The target is a ClbS/DfsB family four-helix bundle protein from Bacilli, and the sequence shown may be only one domain of it. The binder is a nanobody of 114 residues, numbered sequentially along the chain rather than by an antibody scheme. Structures and outcomes alike are computed: each verdict on binding comes from a predicted interface, not from a measurement.

Target sequence: MMRPQTRQDLLYAVRTEYDRFEALLAELPYEGKRTVLSTEGHGTNMRDVLARLAAWQKCYLDWTKANFADEQQGFFPKPFNWQTVPRFNRAVWEANQKTSFAAAKRAFETQHVMIVQQVEDMIKEQLFVPEFYPWTGKRPLADYTFQATVARYQWANRQLAKYEKATKQLQESR

Starting design, the first reference: QVQLVESGGGLVQVGGSLRLSCVVSGSIFDPFSMGWYRQAPGKRREMVADIPMFGPIKYAGSVKGRFTISRDNAKKTSYLQMNNVKPEDTGVYYCRLIDFEEYWGQGTQVTVSS

Backbone model:
């Protein structure tokens, strides 16, 4: 997949993958939403998928808000970093075992709108010029936006496909 | 399916050089991190070098100035250039890739002979 090189293309990708996920999620039967699959050494259901999406959005939103206000902050909460992403994702899973499906979905949807609004309020240089902001390092801000949205939504869409397949197999096996 | 395939290991004389390569198969094009770890006999696996998508390259103190990690996302490949190798560099070298999941290669043996 090609990385978007304009604000318009980035927004299109963000909205397209979001709309695909929402459409596929709406079509998933109740049994599929409750299905638990073994993933990354633990059970995972659609609430867990939504919670992970929301956590990545929150990292991005918190990180950008802090750094725009000249408050130095890493993308992930301590002690996590880009070398320990699986540990971060495990921690998100552990923290959300009491989170309802509806609450996780609401958080995901709310934060998506917030990110879209943020990107709409930015100019090309803020998003796409490498090292425009010192806190993004040698990658432009849009690469982080892409990772927190498009790439995560694509991952989520792949997870949905697994739940759809599992649901069909259960229905066919009697 | 993501697979990591290492190459370039072998026998090298003290003070010599060796270049390790790790090719990623599958759909991961820009992973969060690619790295090299090593394990000497009777020791724990340790980080040697790590090149992240975001942030600075990291090296173990014992290899700083001698080893260089790089990545080529177009070729889906990570490289570890090992210069001025020492006997303590002997071990099995593992490629590590971090994206949504953690992936490891099967390892390639590096043996430094005096």
């Amino acid at each position: 997949m090609m990385r978007p090189q304009t604000r318009q293309d980035l927004l299109y990708a963000v909205r397209t993958e979001y709309d695909r996920f929402e459409a596929l999620l709406a079509e998933l039967p109740y049994e599929g939403k409750r299905t638990v699959l073994s993933t990354e050494g633990h059970g995972t259901n659609m609430r867990d998928v939504l919670a992970r999406l929301a956590a990545w959005q929150k990292c991005y939103l918190d990180w950008t808000k802090a750094n725009f206000a000249d408050e130095q902050q890493g993308f992930f909460p301590k002690p996590f970093n880009w070398q320990t992403v699986p540990r971060f994702n495990r921690a998100v899973w552990e923290a959300n075992q009491k989170t309802s499906f509806a609450a996780a979905k609401r958080a995901f949807e709310t934060q998506h709108v917030m990110i879209v609004q943020q990107v709409e309020d930015m100019i090309k240089e803020q998003l796409f010029v490498p090292e425009f902001y010192p806190w993004t390092g040698k990658r432009p801000l849009a690469d982080y936006t892409f990772q927190a949205t498009v790439a995560r939504y694509q991952w989520a869409n792949r997870q949905l496909a697994k739940y759809e397949k599992a649901t069909k197999q259960l229905q066919e096996s009697r | 399916q993501v697979q990591l395939v290492e190459s370039g290991g072998g026998l090298v004389q003290v003070g010599g050089s060796l270049r390790l390569s790790c090719v990623v198969s599958g759909s991961i094009f820009d992973p969060f991190s690619m790295g090299w770890y090593r394990q000497a006999p009777g020791k724990r696996r340790e980080m040697v070098a790590d090149i992240p998508m975001f942030g600075p390259i990291k090296y173990a103190g014992s290899v700083k100035g001698r080893f260089t990690i790089s990545r080529d996302n177009a070729k889906k490949t990570s490289y570890l250039q090992m210069n001025n190798v020492k006997p303590e560099d002997t071990g099995v070298y593992y490629c590590r890739l971090i994206d949504f999941e953690e992936y490891w290669g099967q390892g390639t043996q590096v043996t430094v002979s005096s």

The starting design sits across helices and loops of the target, using all three of its variable loops (CDRs). In CDR1, binder Asp30 forms salt bridges with target Arg3 and Arg139, and Phe32 lies against Trp56, Trp82, Val85, Gln147 and Arg152. In CDR2, Asp50 hydrogen-bonds to Gln83, Met53 meets Gln147, and Phe54 sits among Trp82, Arg139, Asp143, Tyr144 and Gln147. In CDR3, the Arg96 side chain hydrogen-bonds to the backbone of Gln83, Ile98 covers Val85 and Pro86, and Phe100 contacts Arg52, Trp56, Arg152 and Trp155. Two places set like charges near each other: binder Glu101 by target Glu40, and framework Arg71 by Arg139.

## Variant 1: D50E, F54Y, E101D

Three changes are made together. Asp50 hydrogen-bonds to target Gln83, Phe54 fills the patch around Trp82 and Tyr144, and Glu101 lies beside Glu40. Two of the changes keep the negative charge and alter only side-chain length; the third adds a hydroxyl to an aromatic ring.

The model classes the combination as strongly affinity-reducing, and the reference stays. No reliable placement is predicted for the new residues, so the contacts cannot explain the drop or divide the blame.

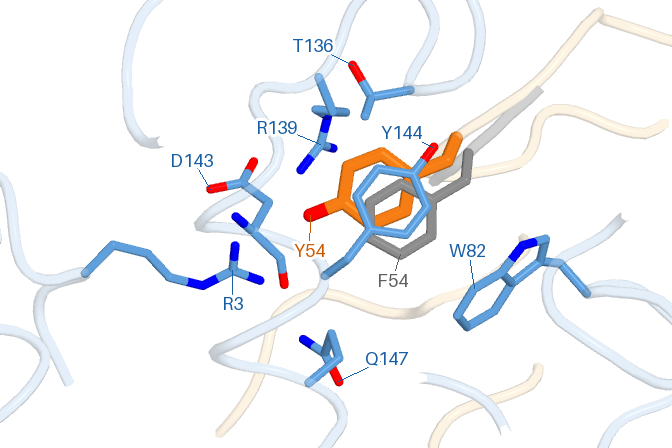
The F54Y change of this variant, with the old side chain in gray, the new one in orange and target residues in blue, including Trp82, Arg139, Asp143 and Tyr144, laid onto the earlier pose. The close-ups each come from a single predicted structure, whose polar contacts are dashed; the discussion ignores those that don't recur across predictions.

## Variant 2: D50L, P52L, F54Y

All three changes fall in CDR2. Asp50 supplies the hydrogen bond to target Gln83, Pro52 only grazes that same glutamine, and Phe54 holds its patch around Trp82. Leucine at 50 removes both the charge and the hydrogen-bonding group.

Applied to the reference, this set is predicted to disfavor binding by a large margin, and it is not carried forward. The modelled position is again too uncertain to interpret. Losing the polar group at 50 may contribute, but the variant does not isolate it.

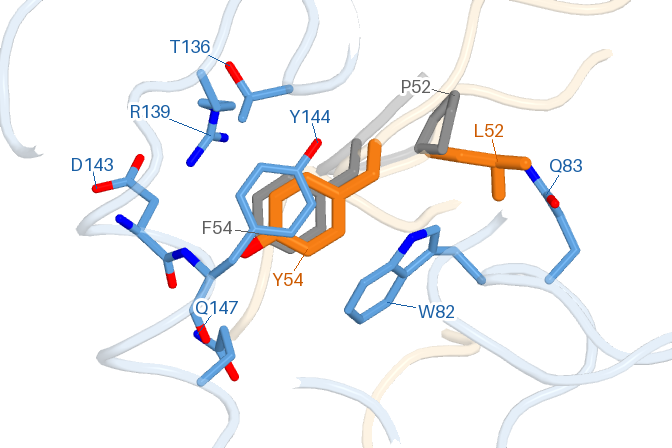
The P52L and F54Y changes near target Trp82, Gln83, Arg139 and Tyr144, laid onto the earlier pose.

## Variant 3: P52I

Pro52 is changed alone. In the reference it makes only slight contact with target Gln83.

Modelled in complex with the target, the P52I variant is seemingly a stronger binder, and it becomes the new reference. Ile52 now rests against both Trp82 and Gln83, and Arg71 no longer sits near the like-charged Arg139. The likely reason is that isoleucine offers a larger nonpolar surface to the tryptophan.

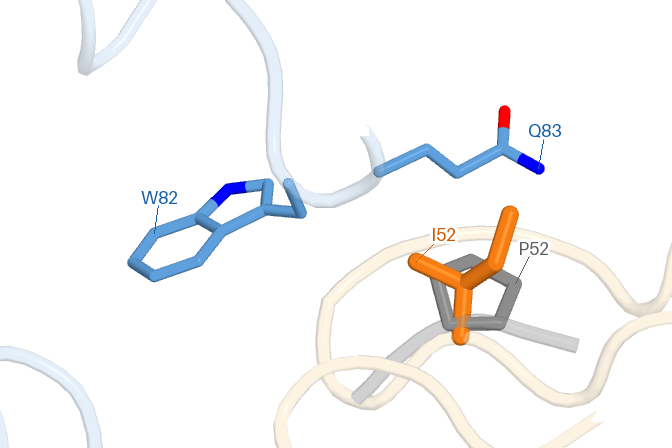
The P52I change beside target Trp82 and Gln83.

## Variant 4: F54Y

Phe54 is changed alone, which adds one hydroxyl. In the reference its ring touches target Trp82, Arg139, Asp143, Tyr144 and Gln147.

For this variant, predicted target affinity versus the reference is far lower, and the reference stays. Tyr54 keeps only Trp82 and Tyr144. Nearby, Met53 loses its backbone hydrogen bond to Arg139 and its contact with Gln147. A plausible reading is that this snug patch has no good place for the extra polar group.

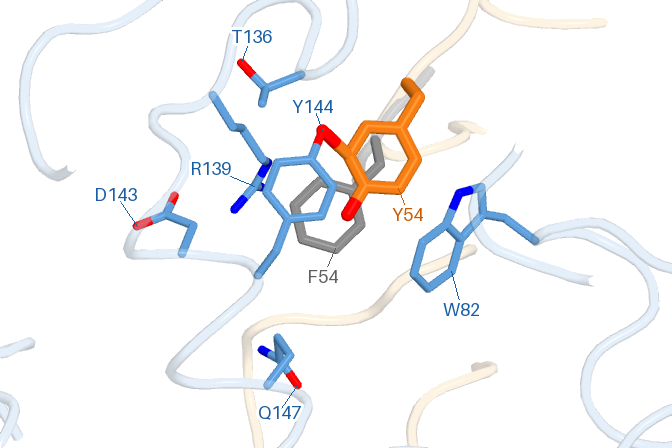
The F54Y change among target Trp82, Arg139, Asp143, Tyr144 and Gln147.

## Variant 5: F32L

Phe32, in CDR1, covers target Trp56, Trp82, Val85, Gln147 and Arg152. Leucine is also nonpolar, but it is smaller and has no ring.

When F32L is put into the binder, predicted affinity for the target holds, and the reference is unchanged. Leu32 still meets Trp56, Trp82 and Gln147 but gives up Val85 and Arg152. Elsewhere, Asp99 gains a salt bridge with Arg158, and Glu101 gains a hydrogen bond to Trp155. These gains may offset the smaller nonpolar contact.

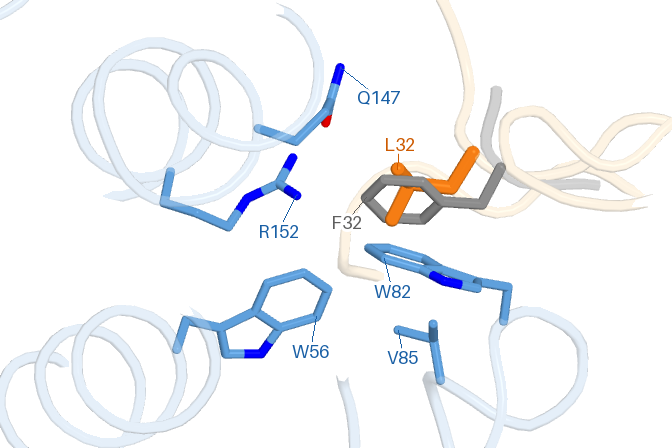
The F32L change facing target Trp56, Trp82, Val85, Gln147 and Arg152.

## Variant 6: F100D

Phe100, in CDR3, now lies against target Arg52, Asn89 and Trp155, and its backbone hydrogen-bonds to Asn89. The change swaps a large nonpolar ring for a small, negatively charged side chain.

With F100D tried, binding to the target rises, per the model, and this variant becomes the new reference. Asp100 forms a salt bridge with Arg152 and still touches Trp155, while Met53 loses its backbone hydrogen bond to Arg139. The probable gain is charge pairing, since this part of the target is rich in arginine.

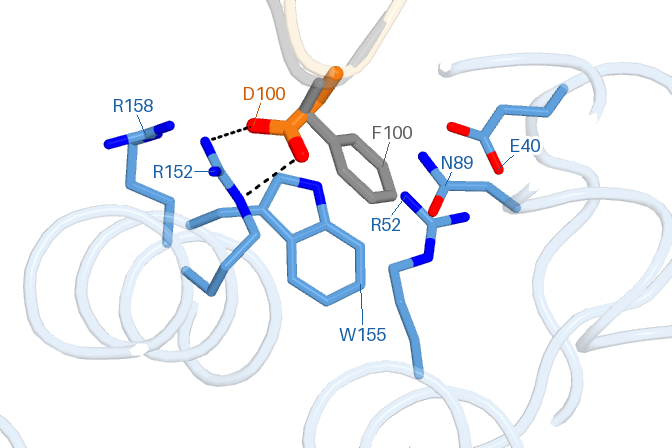
The F100D change near target Arg52, Asn89, Arg152, Trp155 and Arg158.

## Variant 7: F29D

Phe29, in CDR1, makes no lasting contact with the target in the reference. The change replaces a nonpolar ring with a negative charge.

The model classes F29D as affinity-neutral, so the reference stays. Asp29 comes only into marginal contact with target Met1. With so little contact before or after, a small effect is unsurprising.

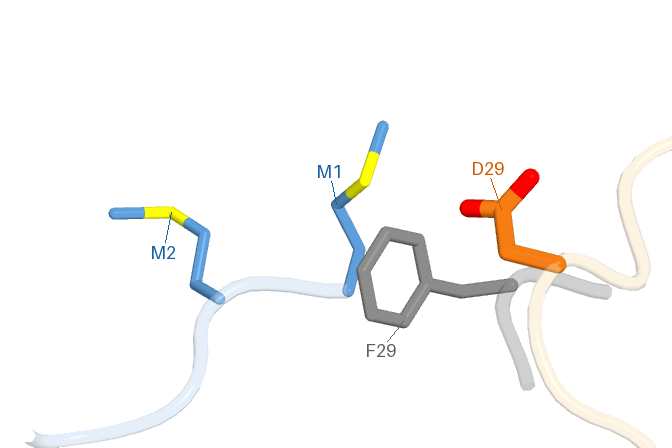
The F29D change near target Met1 and Met2.

## Variant 8: D30N

Asp30 forms salt bridges with target Arg3 and Arg139. Asparagine is nearly the same size but carries no charge.

Applied to the reference, D30N is predicted to be binding-neutral, and it is not carried forward. Asn30 holds no lasting contact, and Ile98 loses Val85, yet the Met53 backbone regains its hydrogen bond to Arg139. The salt bridges at 30 may therefore be worth little overall, or their loss may be compensated nearby.

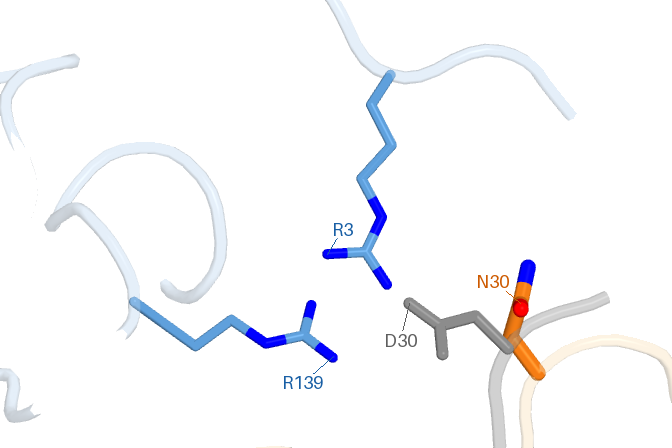
The D30N change near target Arg3 and Arg139.

## Variant 9: F29D, D30E, F32Y

Three CDR1 changes are combined. Phe29 is free of the target, Asp30 pairs with target Arg3 and Arg139, and Phe32 covers the patch around Trp56 and Trp82.

Modelled in complex with the target, this variant is seemingly a much weaker binder, and the reference stays. Asp29 hydrogen-bonds to the backbone of Met1, but Glu30 only brushes Arg3 and Phe146, and Tyr32 has no lasting contact. Arg96 also loses its hydrogen bond to the Gln83 backbone. New contacts from Ile52 and Met53 to Trp82, and from Asp100 to Arg152, do not make up for this. F29D alone is neutral, so suspicion falls on D30E, F32Y or the combination, which this variant cannot separate.

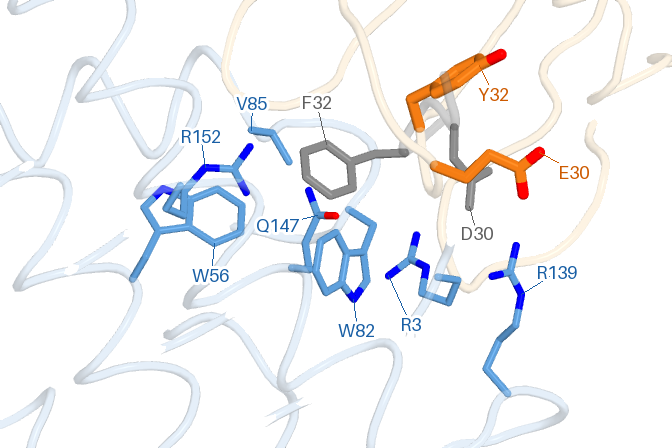
The D30E and F32Y changes near target Arg3, Trp56, Trp82, Arg139, Gln147 and Arg152.

## Variant 10: F54Y

The change at Phe54 is tested again, now with Ile52 and Asp100 in the reference. Phe54 still touches target Trp82, Arg139, Asp143, Tyr144 and Gln147.

Predicted target affinity versus the reference is far lower, and the reference stays. As before, Tyr54 keeps only Trp82 and Tyr144. Arg96 loses its hydrogen bond to the Gln83 backbone, and Asp30 moves near the like-charged Asp143, although Ser27 gains a hydrogen bond to Arg158. The added hydroxyl again seems poorly suited to this patch.

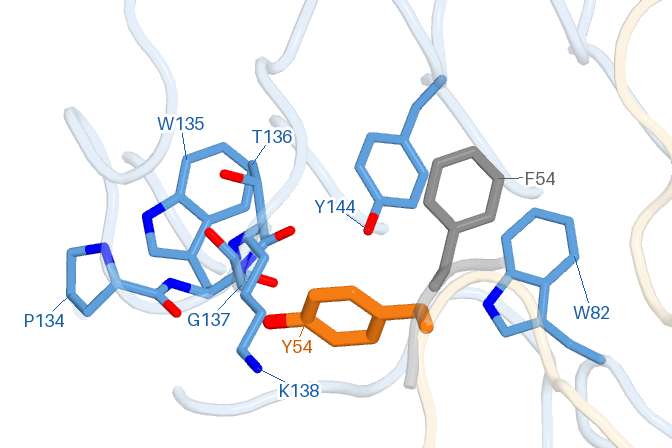
The F54Y change in the newer reference, near target Trp82, Thr136, Lys138 and Tyr144.

## Variant 11: F29D, F32Y, G55E

Phe29 and Gly55 make no lasting contact in the reference, while Phe32 covers target Trp56, Trp82, Val85, Gln147 and Arg152. The changes add a negative charge at 29, a hydroxyl at 32 and a second negative charge at 55.

When these changes are put into the binder together, predicted affinity for the target rises, and the variant becomes the new reference. Tyr32 stays against Trp56, Trp82, Val85 and Gln147, and adds hydrogen bonds to Gln147 and Arg152. The backbone of Glu55 hydrogen-bonds to Lys138, and Asp29 just reaches Met1. Ile98 loses Val85, while Met53 regains its backbone bond to Arg139. The new polar contacts probably help, but the variant does not separate F32Y from G55E.

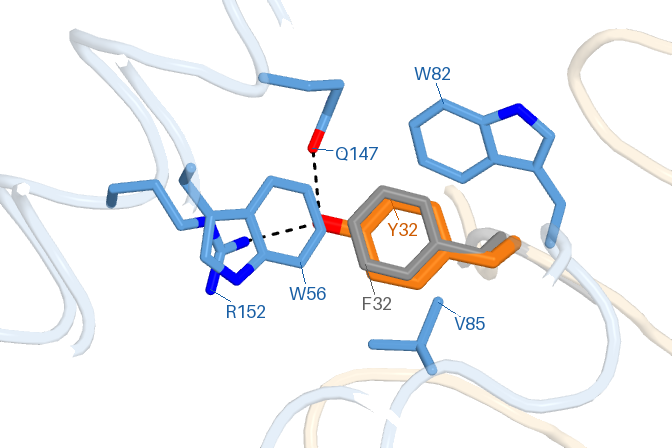
The F32Y change facing target Trp56, Trp82, Val85, Gln147 and Arg152.

## Variant 12: Y32F, D50S, E102G

Tyr32 both covers the Trp56 and Trp82 patch and hydrogen-bonds to target Gln147 and Arg152. Asp50 hydrogen-bonds to Gln83, and Glu102 lightly touches Pro86.

With these three changes tried, binding to the target drops, per the model, and the reference stays. The binder shifts on the target, leaving Phe32 without lasting contact and Asp30 without its salt bridges to Arg3 and Arg139. Ser50 keeps the bond to Gln83, and Gly102 keeps its light touch. Asp29 gains a salt bridge with Arg152, and Ile52 reaches Trp82. Losing the tyrosine hydroxyl may matter, but the changes are not separated.

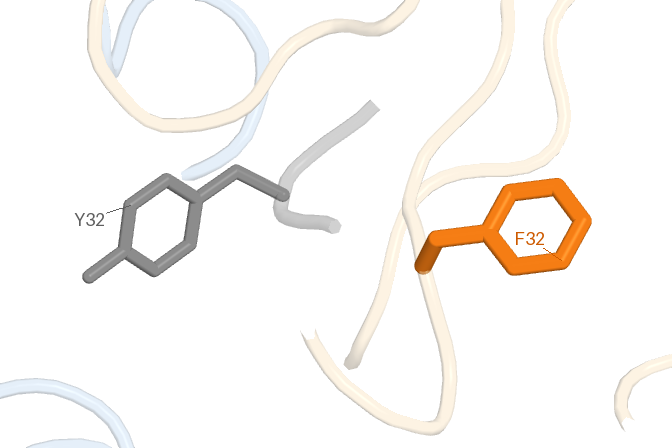
The Y32F change, with the old binder laid onto the new pose and no target residue close enough to be drawn.

## Variant 13: F54K

Phe54 is changed to a long, positively charged side chain. The reference ring touches target Trp82, Arg139, Asp143, Tyr144 and Gln147.

The model classes F54K as strongly affinity-reducing, and the reference stays. Lys54 touches only Thr136 and Tyr144. Met53 moves against Trp82 and Tyr144 but loses its backbone bond to Arg139, and Lys58 loses its hydrogen bond to Gln83. A charged group is likely a poor replacement for a nonpolar ring here.

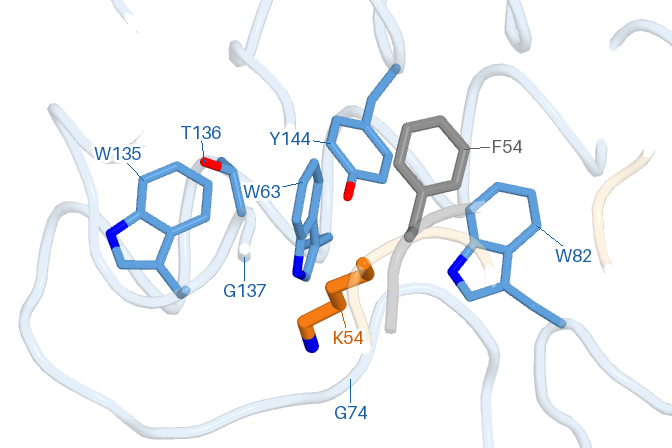
The F54K change near target Trp82, Thr136 and Tyr144.

## Variant 14: M53F

Met53 rests against target Arg139 and Gln147, and its backbone hydrogen-bonds to Arg139. Phenylalanine is also nonpolar, but bulkier and more rigid.

Applied to the reference, M53F is predicted to disfavor binding by a large margin, and it is not carried forward. Phe53 still touches Arg139 and Gln147, but the backbone bond is gone and the binder shifts. Tyr32 leaves Trp56 and Trp82, and Asp30 loses Arg139, while Asp29 gains a salt bridge with Arg158. The rigid ring probably fits less easily than flexible methionine.

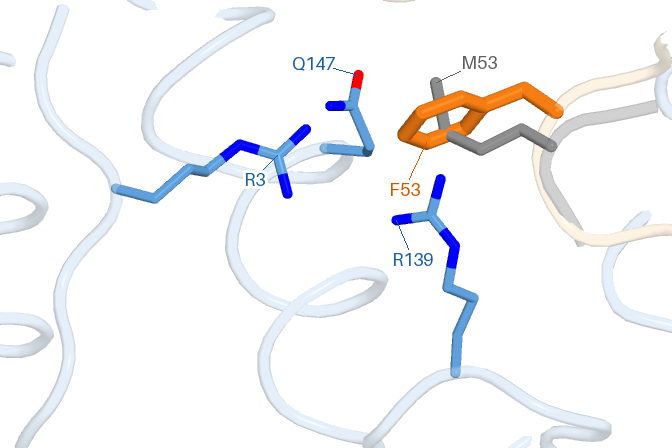
The M53F change near target Arg3, Arg139 and Gln147.

## Variant 15: I52T

Ile52 rests against target Gln83, and its backbone hydrogen-bonds to Lys138. Threonine is smaller and more polar.

Modelled in complex with the target, the I52T variant is seemingly a weaker binder, and the reference stays. Thr52 keeps both contacts, and Asp50 and Lys58 now also lie against Gln83, so the contacts alone do not explain the loss. Reduced nonpolar surface is a reasonable guess.

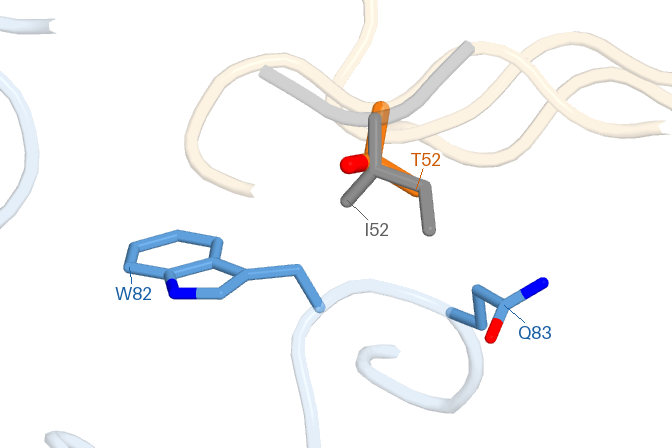
The I52T change beside target Trp82 and Gln83.

## Variant 16: E55S

Glu55 hydrogen-bonds to target Lys138 through its backbone. Serine is small and uncharged.

Predicted target affinity versus the reference is far lower, and the reference stays. Ser55 has no lasting contact. Tyr32 loses its packing against Gln147, the Met53 backbone loses Arg139, and Arg96 loses the Gln83 backbone. The negative charge of glutamate probably suits the neighborhood of Lys138.

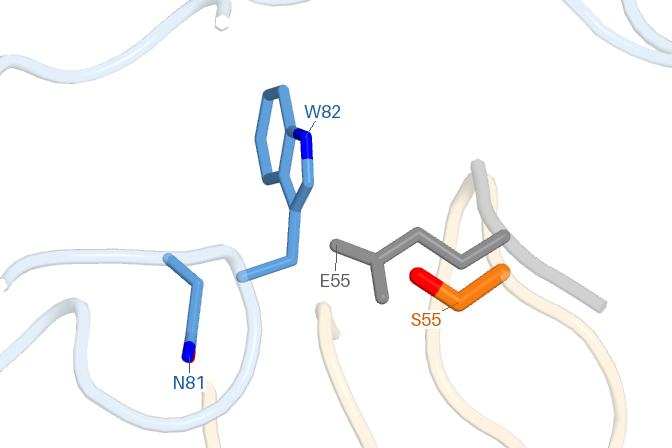
The E55S change, drawn with target Asn81 and Trp82.

## Variant 17: D29E

Asp29 only skims target Met1. Glutamate keeps the charge on a longer side chain.

When D29E is put into the binder, predicted affinity for the target holds, and the reference stays. Glu29 makes no lasting contact, which fits a position at the margin of the interface.

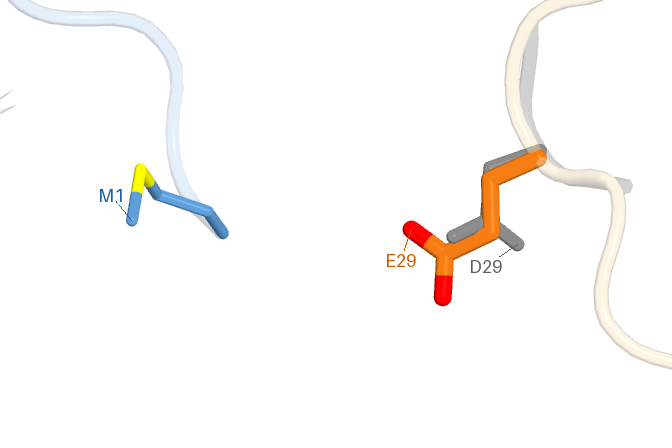
The D29E change near target Met1.

## Variant 18: Y32L

Tyr32 lies against target Trp56, Trp82, Val85 and Gln147, and hydrogen-bonds to Gln147 and Arg152. Leucine has neither ring nor hydroxyl.

With Y32L tried, binding to the target drops, per the model, and the reference stays. Leu32 still touches the same four residues but loses both hydrogen bonds. Asp30 loses its salt bridge with Arg139, and Asp50 its bond to Gln83, while Ile52 gains Trp82. The missing polar contacts are the likeliest reason.

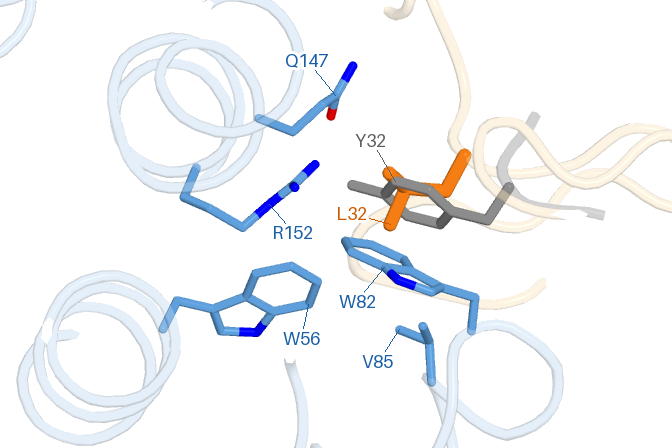
The Y32L change facing target Trp56, Trp82, Val85, Gln147 and Arg152.

## The final design

The best design overall is the variant combining F29D, F32Y and G55E on top of P52I and F100D. Its predicted binding is far better than that of the starting design, and its modelled interface is confident.

Final sequence: QVQLVESGGGLVQVGGSLRLSCVVSGSIDDPYSMGWYRQAPGKRREMVADIIMFEPIKYAGSVKGRFTISRDNAKKTSYLQMNNVKPEDTGVYYCRLIDDEEYWGQGTQVTVSS

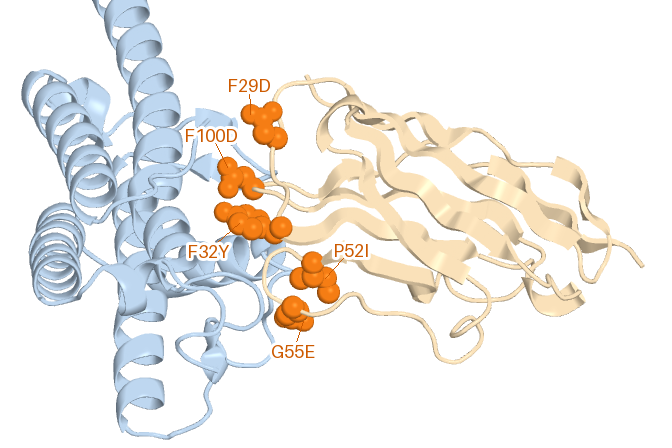
The whole final complex, with the target in pale blue, the binder in pale orange and the side chains that differ from the start as orange spheres.

## What this target wants from a binder

The predictions favor a nonpolar center with charged and polar contacts around it. Position 54 is the clearest case: phenylalanine suits the patch of Trp82, Arg139, Asp143, Tyr144 and Gln147, and both tyrosine and lysine are predicted to cost a great deal. Position 53 favors flexible methionine over phenylalanine. Position 52 favors isoleucine over proline or threonine.

At position 32, tyrosine is favored in the final design, where it can cover Trp56 and Trp82 and also hydrogen-bond to Gln147 and Arg152. That preference depends on context: leucine matches phenylalanine in an earlier reference, and tyrosine itself arrives only alongside other changes.

Negative charge is favored where the target is positive. Aspartate at 100 pairs with Arg152 and, in the final model, Arg158. Glutamate at 55 is favored over serine near Lys138. At 30, however, the charge seems dispensable, since asparagine does as well in the one background tested. At 50, a hydrogen bond to Gln83 looks useful, but every change there comes with others, so its value is unsettled. Position 29 tolerates phenylalanine, aspartate or glutamate.

What the predictions advise against is putting polar or charged groups into the patch at 54, a rigid ring at 53, or a small neutral residue at 55.